Engineer: The target is the epoxyqueuosine reductase QueH from Actinomycetota, possibly just one domain of it: MQFHGDDKNGSGLVPSSRTPLLLHACCGPCSIEPVELLRREGFEPTICWTNPNIQPVAEHDRRLATLRAWAADVAHVDVIVAGDNRSAWETGVAPHGFDRAARCRACYALRLAEACRTARELGFTHISTTLAVSPYQLFETCGDVLAKTAAAYGLTPVWRDFRPYYPEATRTSRDLGMYRQNYCGCRFSAAEAAVERHEARDRRKAEREAAHAAASVAAAR

The starting design is a 67-residue minibinder: SKKKLIKKILKDKKKVSKLIEGFKEYKTFIDVVSKELAKAIKKNNFRKLLLIYYLLKFMLDEFEEEK

Structure prediction before any mutation:
């Protein structure tokens, strides 16, 4: 199983009691619970970062820096930065636009294929992803894509439902003072998040107006 | 004047390069968005119009943030 890096950050060594696993990570906060839970199952995660979907570049860099700091200072987990194929994202993912099902499937496929390639190159046999943590991700689609890409690379997928741990991940990330993003990563998801916030404000305004009208009717009686 | 402003912009080669790169990166996508905008207007689809508005705002803010 073992490999070693060509650089000083080689990370394939695992104590004999835990199985090495490459964990694709989408952000710092989303990694907190999966790392702990996978260790409890007998895995030793190494984080793989490949997220060409994150826009703008400054946001991408901020999320990566947040993850690196947490991985080094808190989790003590190695981080591998894999290929950043922004051109493939623009060619293969962006044309789906606001067709979220098609867009996010293509996006997961691009990222998880690169993570699987990295796992194969570095001698990992097991692959997982933090994409399952957020309730805003397409959980079944992500699981399907992970299974298919892992099979294509001869890897064992470790697919877990991390969604129940999202509230704890949220609380812990706030306690640690981590940067927390407010959209998945791409410009389409930023627009979708902005519309959702707009609609939430409209709902709250309507609820306040209905409550006020009900109170006025009650007082008149 | 316009001439004075244009001369200042061209003097900042880094800003000009960023504008060109930004335009290249989303030009093909602008064509797609234009078609979706026309469809949303024809169908009176306000939610789609709002999506397109926030998409364009995000992309314009990206240009400003790189200054």
């Amino acid at each position: 199983m073992q490999f070693h890096g060509d650089d000083k950050n080689g990370s394939g060594l695992v104590p004999s009691s835990r199985t090495p696993l490459l964990l694709h990570a989408c952000c710092g906060p989303c990694s907190i619970e999966p790392v702990e839970l996978l260790r409890r199952e007998g895995f030793e995660p190494t984080i793989c970062w490949t997220n060409p979907n994150i826009q703008p570049v400054a946001e991408h860099d901020r999320r990566l820096a947040t993850l690196r700091a947490w991985a080094a200072d808190v989790a003590h987990v190695d981080v591998i930065v894999a290929g950043d194929n922004r051109s493939a994202w623009e060619t293969g993912v962006a044309p789906h636009g606001f067709d979220r099902a098609a867009r996010c499937r293509a996006c997961y496929a691009l990222r998880l294929a690169e993570a699987c390639r990295t796992a194969r190159e570095l001698g990992f046999t097991h692959i997982s992803t933090t994409l399952a943590v957020s309730p805003y991700q397409l959980f079944e689609t992500c699981g399907d894509v992970l299974a298919k890409t892992a099979a294509a690379y001869g890897l064992t997928p470790v697919w877990r439902d991390f969604r129940p741990y999202y509230p704890e991940a949220t609380r812990t990330s706030r306690d640690l003072g981590m940067y927390r993003q407010n959209y998945c990563g791409c410009r389409f998801s930023a627009a979708e998040a902005a519309v959702e916030r707009h609609e939430a404000r409209d709902r709250r305004k309507a609820e306040r107006e209905a409550a006020h009208a009900a109170a006025s009717v009650a007082a008149a009686r | 004047s316009k001439k004075k402003l244009i001369k200042k912009i061209l003097k900042d080669k880094k800003k000009v390069s960023k504008l060109i790169e930004g335009f290249k990166e989303y030009k093909t996508f602008i064509d797609v968005v234009s078609k979706e905008l026309a469809k949303a207007i024809k169908k009176n689809n306000f939610r789609k119009l709002l999506l397109i508005y926030y998409l364009l705002k995000f992309m314009l803010d990206e240009f400003e943030e790189e200054k």

Where do they meet?

Analyst: Every structure and outcome here is computed, so claims about binding are predictions rather than measurements. The binder's helix 3 lies along a helical stretch of the target, from R187 to E199, and reaches nearby loops. Binder L50, L51 and Y54 gather around target V195, and Y54 hydrogen bonds to target H198. Binder L51 and L55 meet target F98, while binder F58 sits among target Q55, P56, Y183, R187 and A190. Binder R47 forms a salt bridge with target E199.

Engineer: What does the first step, E25K+F58V, do?

Analyst: It ranks about level with the start, which remains the current lead. Binder position 25, in helix 2, has no stable contact either way. The smaller V58 keeps target R187 and A190 but loses Q55, P56 and Y183. Binder E62 gains a salt bridge to target R187 and binder E65 reaches target P56, which may compensate.

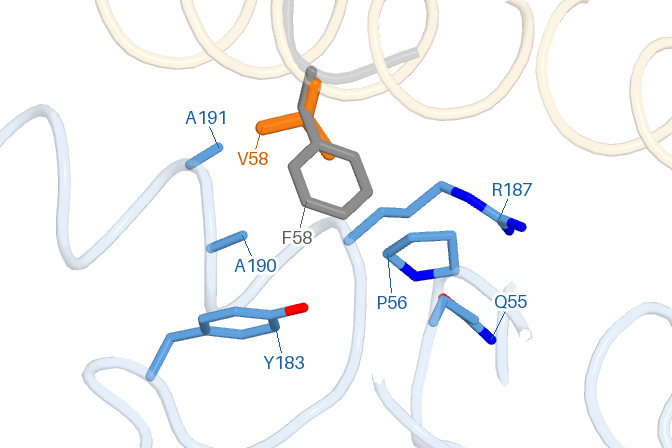
F58V beside target Q55, P56, Y183, R187, A190 and A191, with the old side chain gray, the new one orange and target residues blue. The close-ups each come from a single predicted structure, whose polar contacts are dashed; some don't hold up in repeat predictions, and the text doesn't count them.

Engineer: And F29D+L50Y?

Analyst: No real change is predicted, so neither is kept. Binder F29 only grazes target R187, whereas D29 forms a salt bridge with it and meets F188. However, binder Y50 has less contact with target V195 and H198 than leucine does, and binder Y54 loses its hydrogen bond. These effects may cancel.

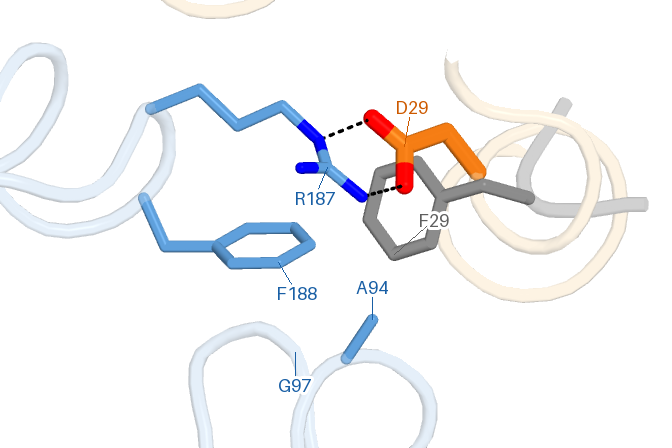
F29D with target A94, G97, R187 and F188.

Engineer: What about I52L alone?

Analyst: That is a large predicted gain, and it becomes the current lead. Binder I52, in helix 3, has no lasting target contact, and L52 merely brushes target F98. Meanwhile, binder Y26 and F29 settle against target R187, and binder L50 loses target V195. Leucine generally suits helices better than isoleucine, so it may help the binder present helix 2, but its own contact explains little.

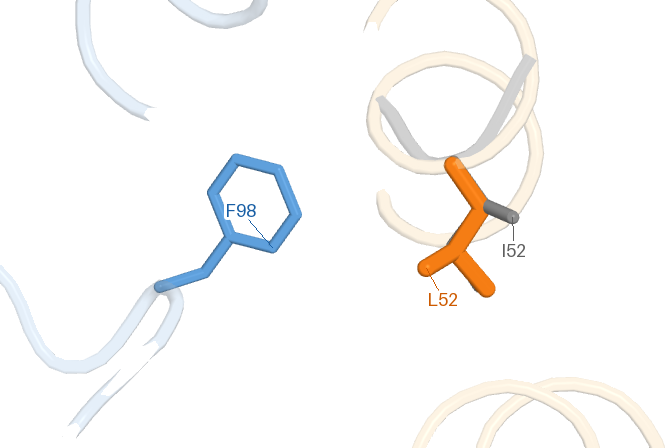
I52L with target F98.

Engineer: How does E25Y+Y26W compare with that?

Analyst: It scores far below the current lead. In the lead, binder E25 rests against target E90, and binder Y26 against target R187. Y25 adds target S87 and W26 adds target E90, so the contacts don't explain the drop. The larger rings may fit awkwardly, and both are discarded.

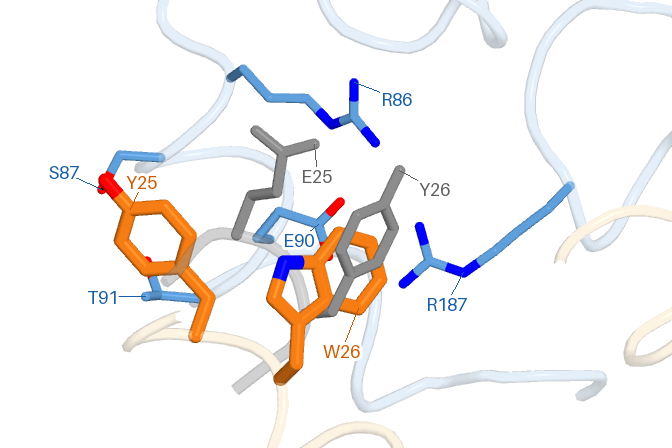
E25Y+Y26W with target R86, S87, E90, T91 and R187.

Engineer: Next is Y26N+L55I.

Analyst: The pair is predicted to weaken binding sharply and is dropped. The short N26 loses tyrosine's contact with target R187. Binder I55 keeps target F98, R187 and F188 and adds A191. Losing a ring that can lie along arginine is a plausible cause, though the mutations aren't separated.

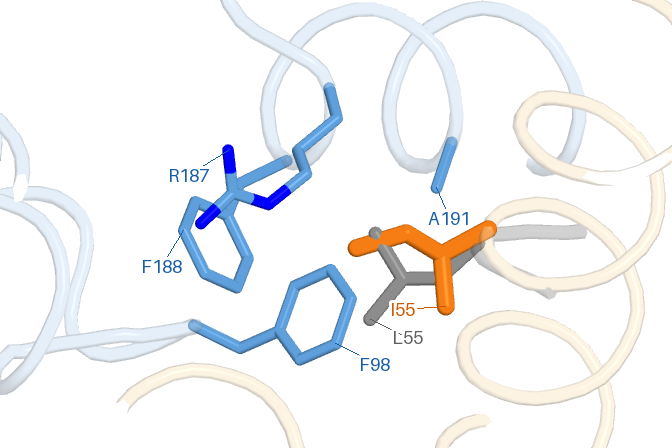
L55I with target F98, R187, F188 and A191.

Engineer: What happens with just E25M?

Analyst: It ranks far worse, so glutamate stays. Methionine loses the contact with target E90. Binder Y26 also comes off target R187, and binder K48 off target F98, suggesting that this position affects how the wider interface sits.

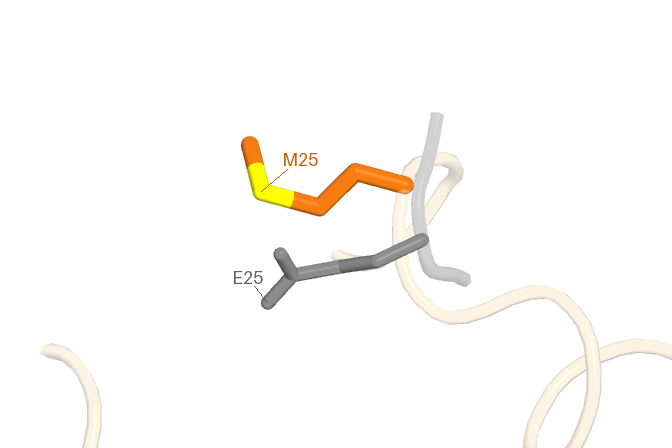
E25M, with the old binder laid onto the new pose and no target residue close enough to draw.

Engineer: And Y54L+L55W+F58V, all in helix 3?

Analyst: They bring a large predicted loss, and the lead stands. Binder L54 keeps target A194 and V195 but gives up A191 and the hydrogen bond to H198, which a leucine side chain cannot make. Binder V58 retains only a faint touch of target A190. Binder W55 adds target A191 and a hydrogen bond to the R187 backbone, apparently too little to offset the other changes.

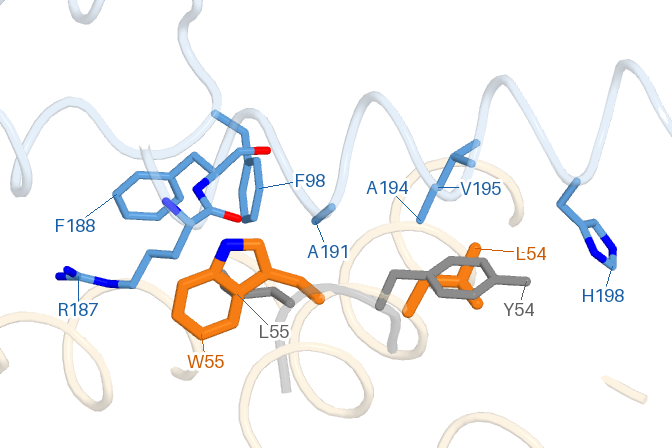
L55W and Y54L with target F98, R187, F188, A191, A194, V195 and H198.

Engineer: How does E25D fare?

Analyst: It is predicted to impair binding severely and is set aside. Binder E25 lies against target E90, but with aspartate the binder cannot be placed reliably, so there are no new contacts to read. The charge is the same, which points toward glutamate's length or its greater preference for helices.

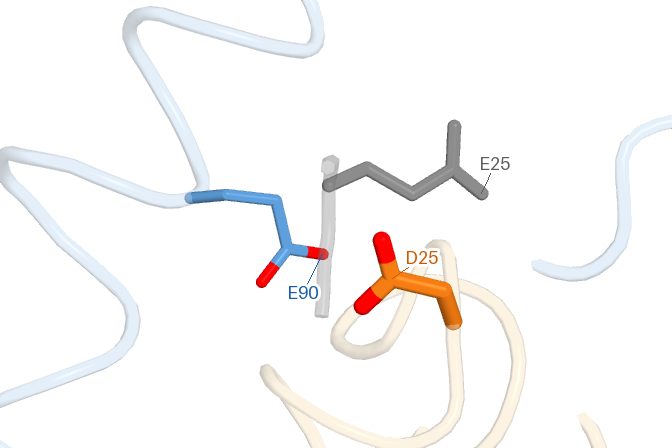
E25D laid onto the earlier design's pose, with target E90.

Engineer: What comes of V32Y+L51A?

Analyst: This step scores above the current lead and replaces it. In helix 2, binder V32 only skims target P95, whereas Y32 lies against target G97 and F98 and hydrogen bonds to the F98 backbone. Binder A51 keeps target F98 but gives up E192 and V195. Tyrosine offers that loop both a flat surface and a polar partner, and alanine may make room, but the credit belongs to the pair.

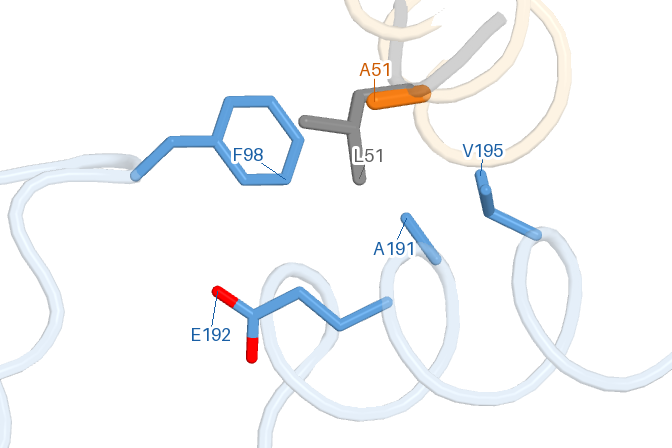
L51A with target F98, A191, E192 and V195.

Engineer: Then K2I+E25I+A51L?

Analyst: It ranks far worse, and none of it carries forward. Binder position 2, in helix 1, stays off the target. Binder I25 still meets target E90, though binder Y26 loses its own contact there. Binder L51 regains target E192 and V195. Since other replacements of E25 also fare badly after I52L, I can't pin this on the restored leucine.

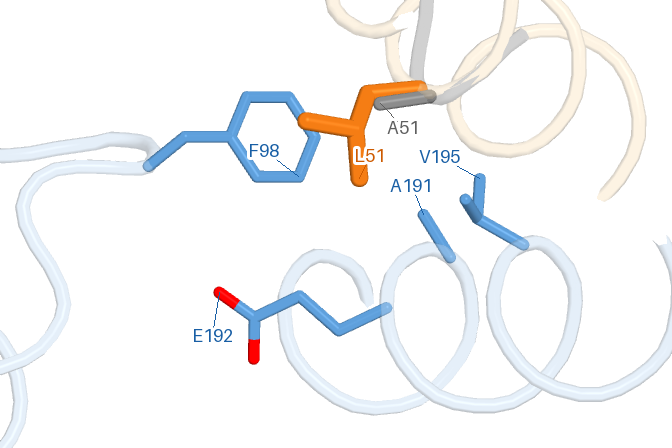
A51L with target F98, A191, E192 and V195.

Engineer: What does I6A do?

Analyst: Predicted binding weakens greatly, so isoleucine stays. Neither side chain at this helix 1 position holds a target contact, yet the binder adopts a different pose. I6 may support the binder's own fold, which the smaller alanine would do less well.

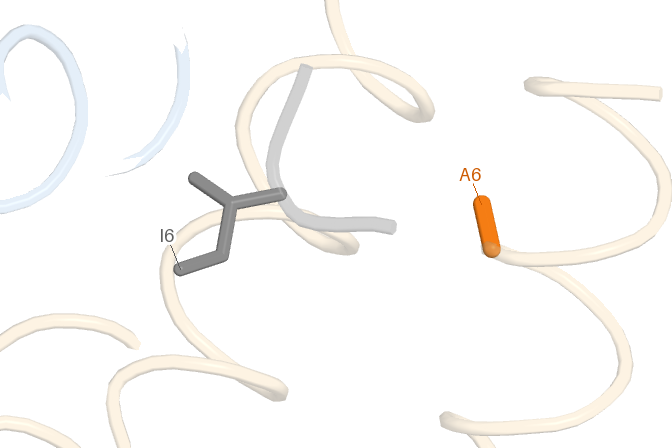
I6A, with the old binder laid onto the new pose and no target residue near enough to show.

Engineer: And R47D+L50Y+L55I?

Analyst: It scores about the same, leaving the lead in place. Binder D47 replaces the salt bridge to target E199 with a close pairing of like charges. Binder Y50 extends from target H198 to A194 and V195, perhaps compensating, while binder Y54 loses target V195 and H198, hydrogen bond included. Binder I55 keeps leucine's partners. Its being tolerated here casts more suspicion on Y26N in the earlier pair.

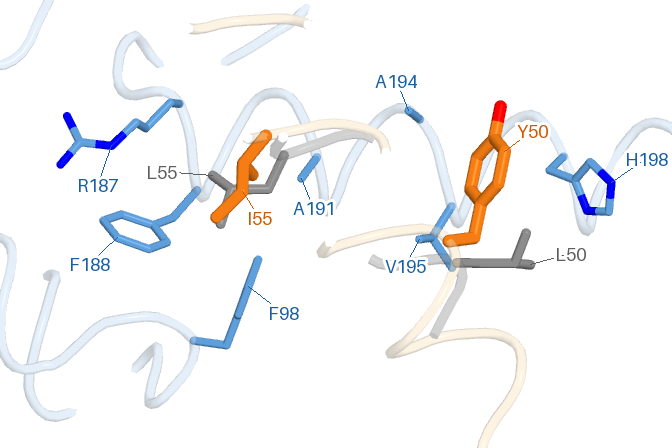
L55I and L50Y with target F98, R187, F188, A191, A194, V195 and H198.

Engineer: How about T28P+K57E+M59A?

Analyst: Together they are predicted to improve binding and become the current lead. Binder T28 has no stable contact, but P28 nestles against target E90, T91 and P95. Binder position 57 stays off the target, and binder A59 gives up methionine's contact with target R187. Binder L55 also gains target A191. Proline's compact, rigid ring may suit that patch, although no variant isolates it.

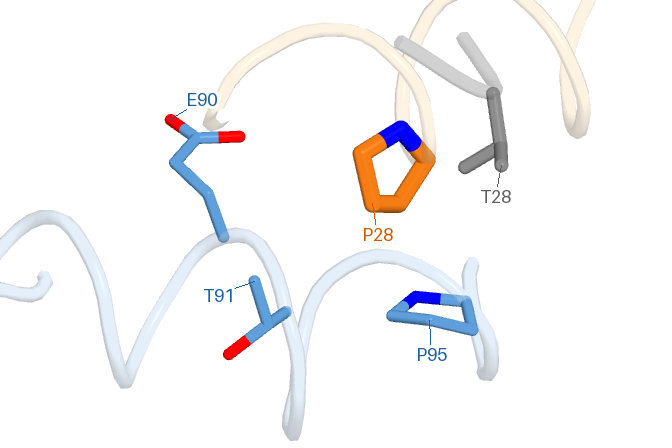
T28P with target E90, T91 and P95.

Engineer: What about Y26F+R47V+E62Q?

Analyst: The predicted loss is large, and the lead is unchanged. Without its hydroxyl, binder F26 loses target E90. Binder V47 cannot form the salt bridge to target E199, and binder Q62 trades the salt bridge to target R187 for a hydrogen bond. Binder Y54 also loses its bond to target H198. These polar losses may add up.

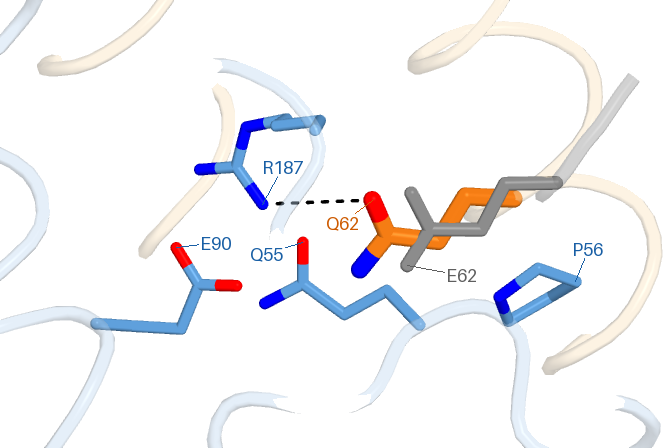
E62Q with target Q55, P56, E90 and R187.

Engineer: And Y54M+L55W?

Analyst: That scores far below the current lead and is not kept. In the lead, binder Y54 spans target A191, A194, V195 and H198, and binder L55 fits among target F98, R187, F188 and A191. The variant has no trustworthy pose to compare. Both steps that replace Y54 also introduce W55, so the missing tyrosine, the extra bulk or both could be responsible.

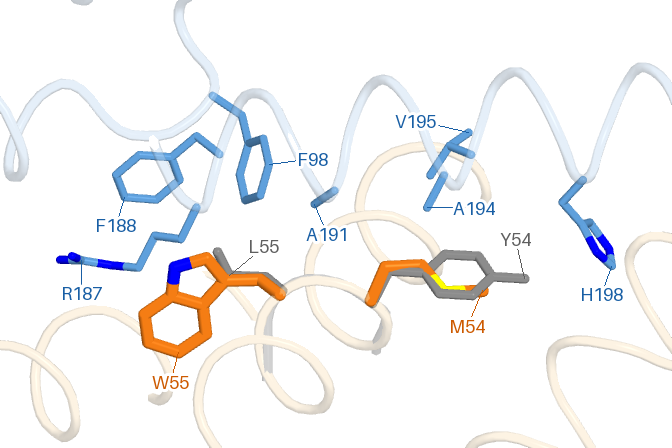
Y54M+L55W with target F98, R187, F188, A191, A194, V195 and H198.

Engineer: Which design is best overall?

Analyst: The one carrying T28P+V32Y+L51A+I52L+K57E+M59A, which ranks far better than the start and has a confidently predicted interface: SKKKLIKKILKDKKKVSKLIEGFKEYKPFIDYVSKELAKAIKKNNFRKLLALYYLLEFALDEFEEEK

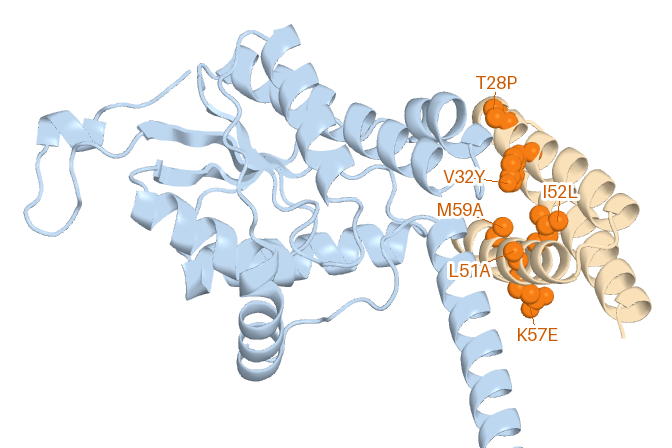
The whole final complex, with the target pale blue, the binder pale orange and side chains that differ from the start as orange spheres.

Engineer: So what does this target want from a binder?

Analyst: The predictions favor a largely nonpolar helix 3 face, with binder Y54 along target A191 to H198, a medium aliphatic side chain at binder 55 against target F98 and F188, and binder F58 near target P56 and Y183, though valine is tolerated there in one combination. Leucine is strongly favored over isoleucine at binder 52.

In helix 2, they favor keeping E25 and Y26 near target S87 and E90. Binder P28 near target P95 and binder Y32 at the target F98 loop, alongside a small A51, are favored as parts of combinations. Binder R47 and E62 complement target E199 and R187, although the R47 bridge can be lost without a net penalty in one step.

The predictions argue against replacing E25 once it meets the target, shrinking I6, or replacing Y54 while putting tryptophan at 55. Extra contacts from bigger side chains do not reliably bring a predicted gain.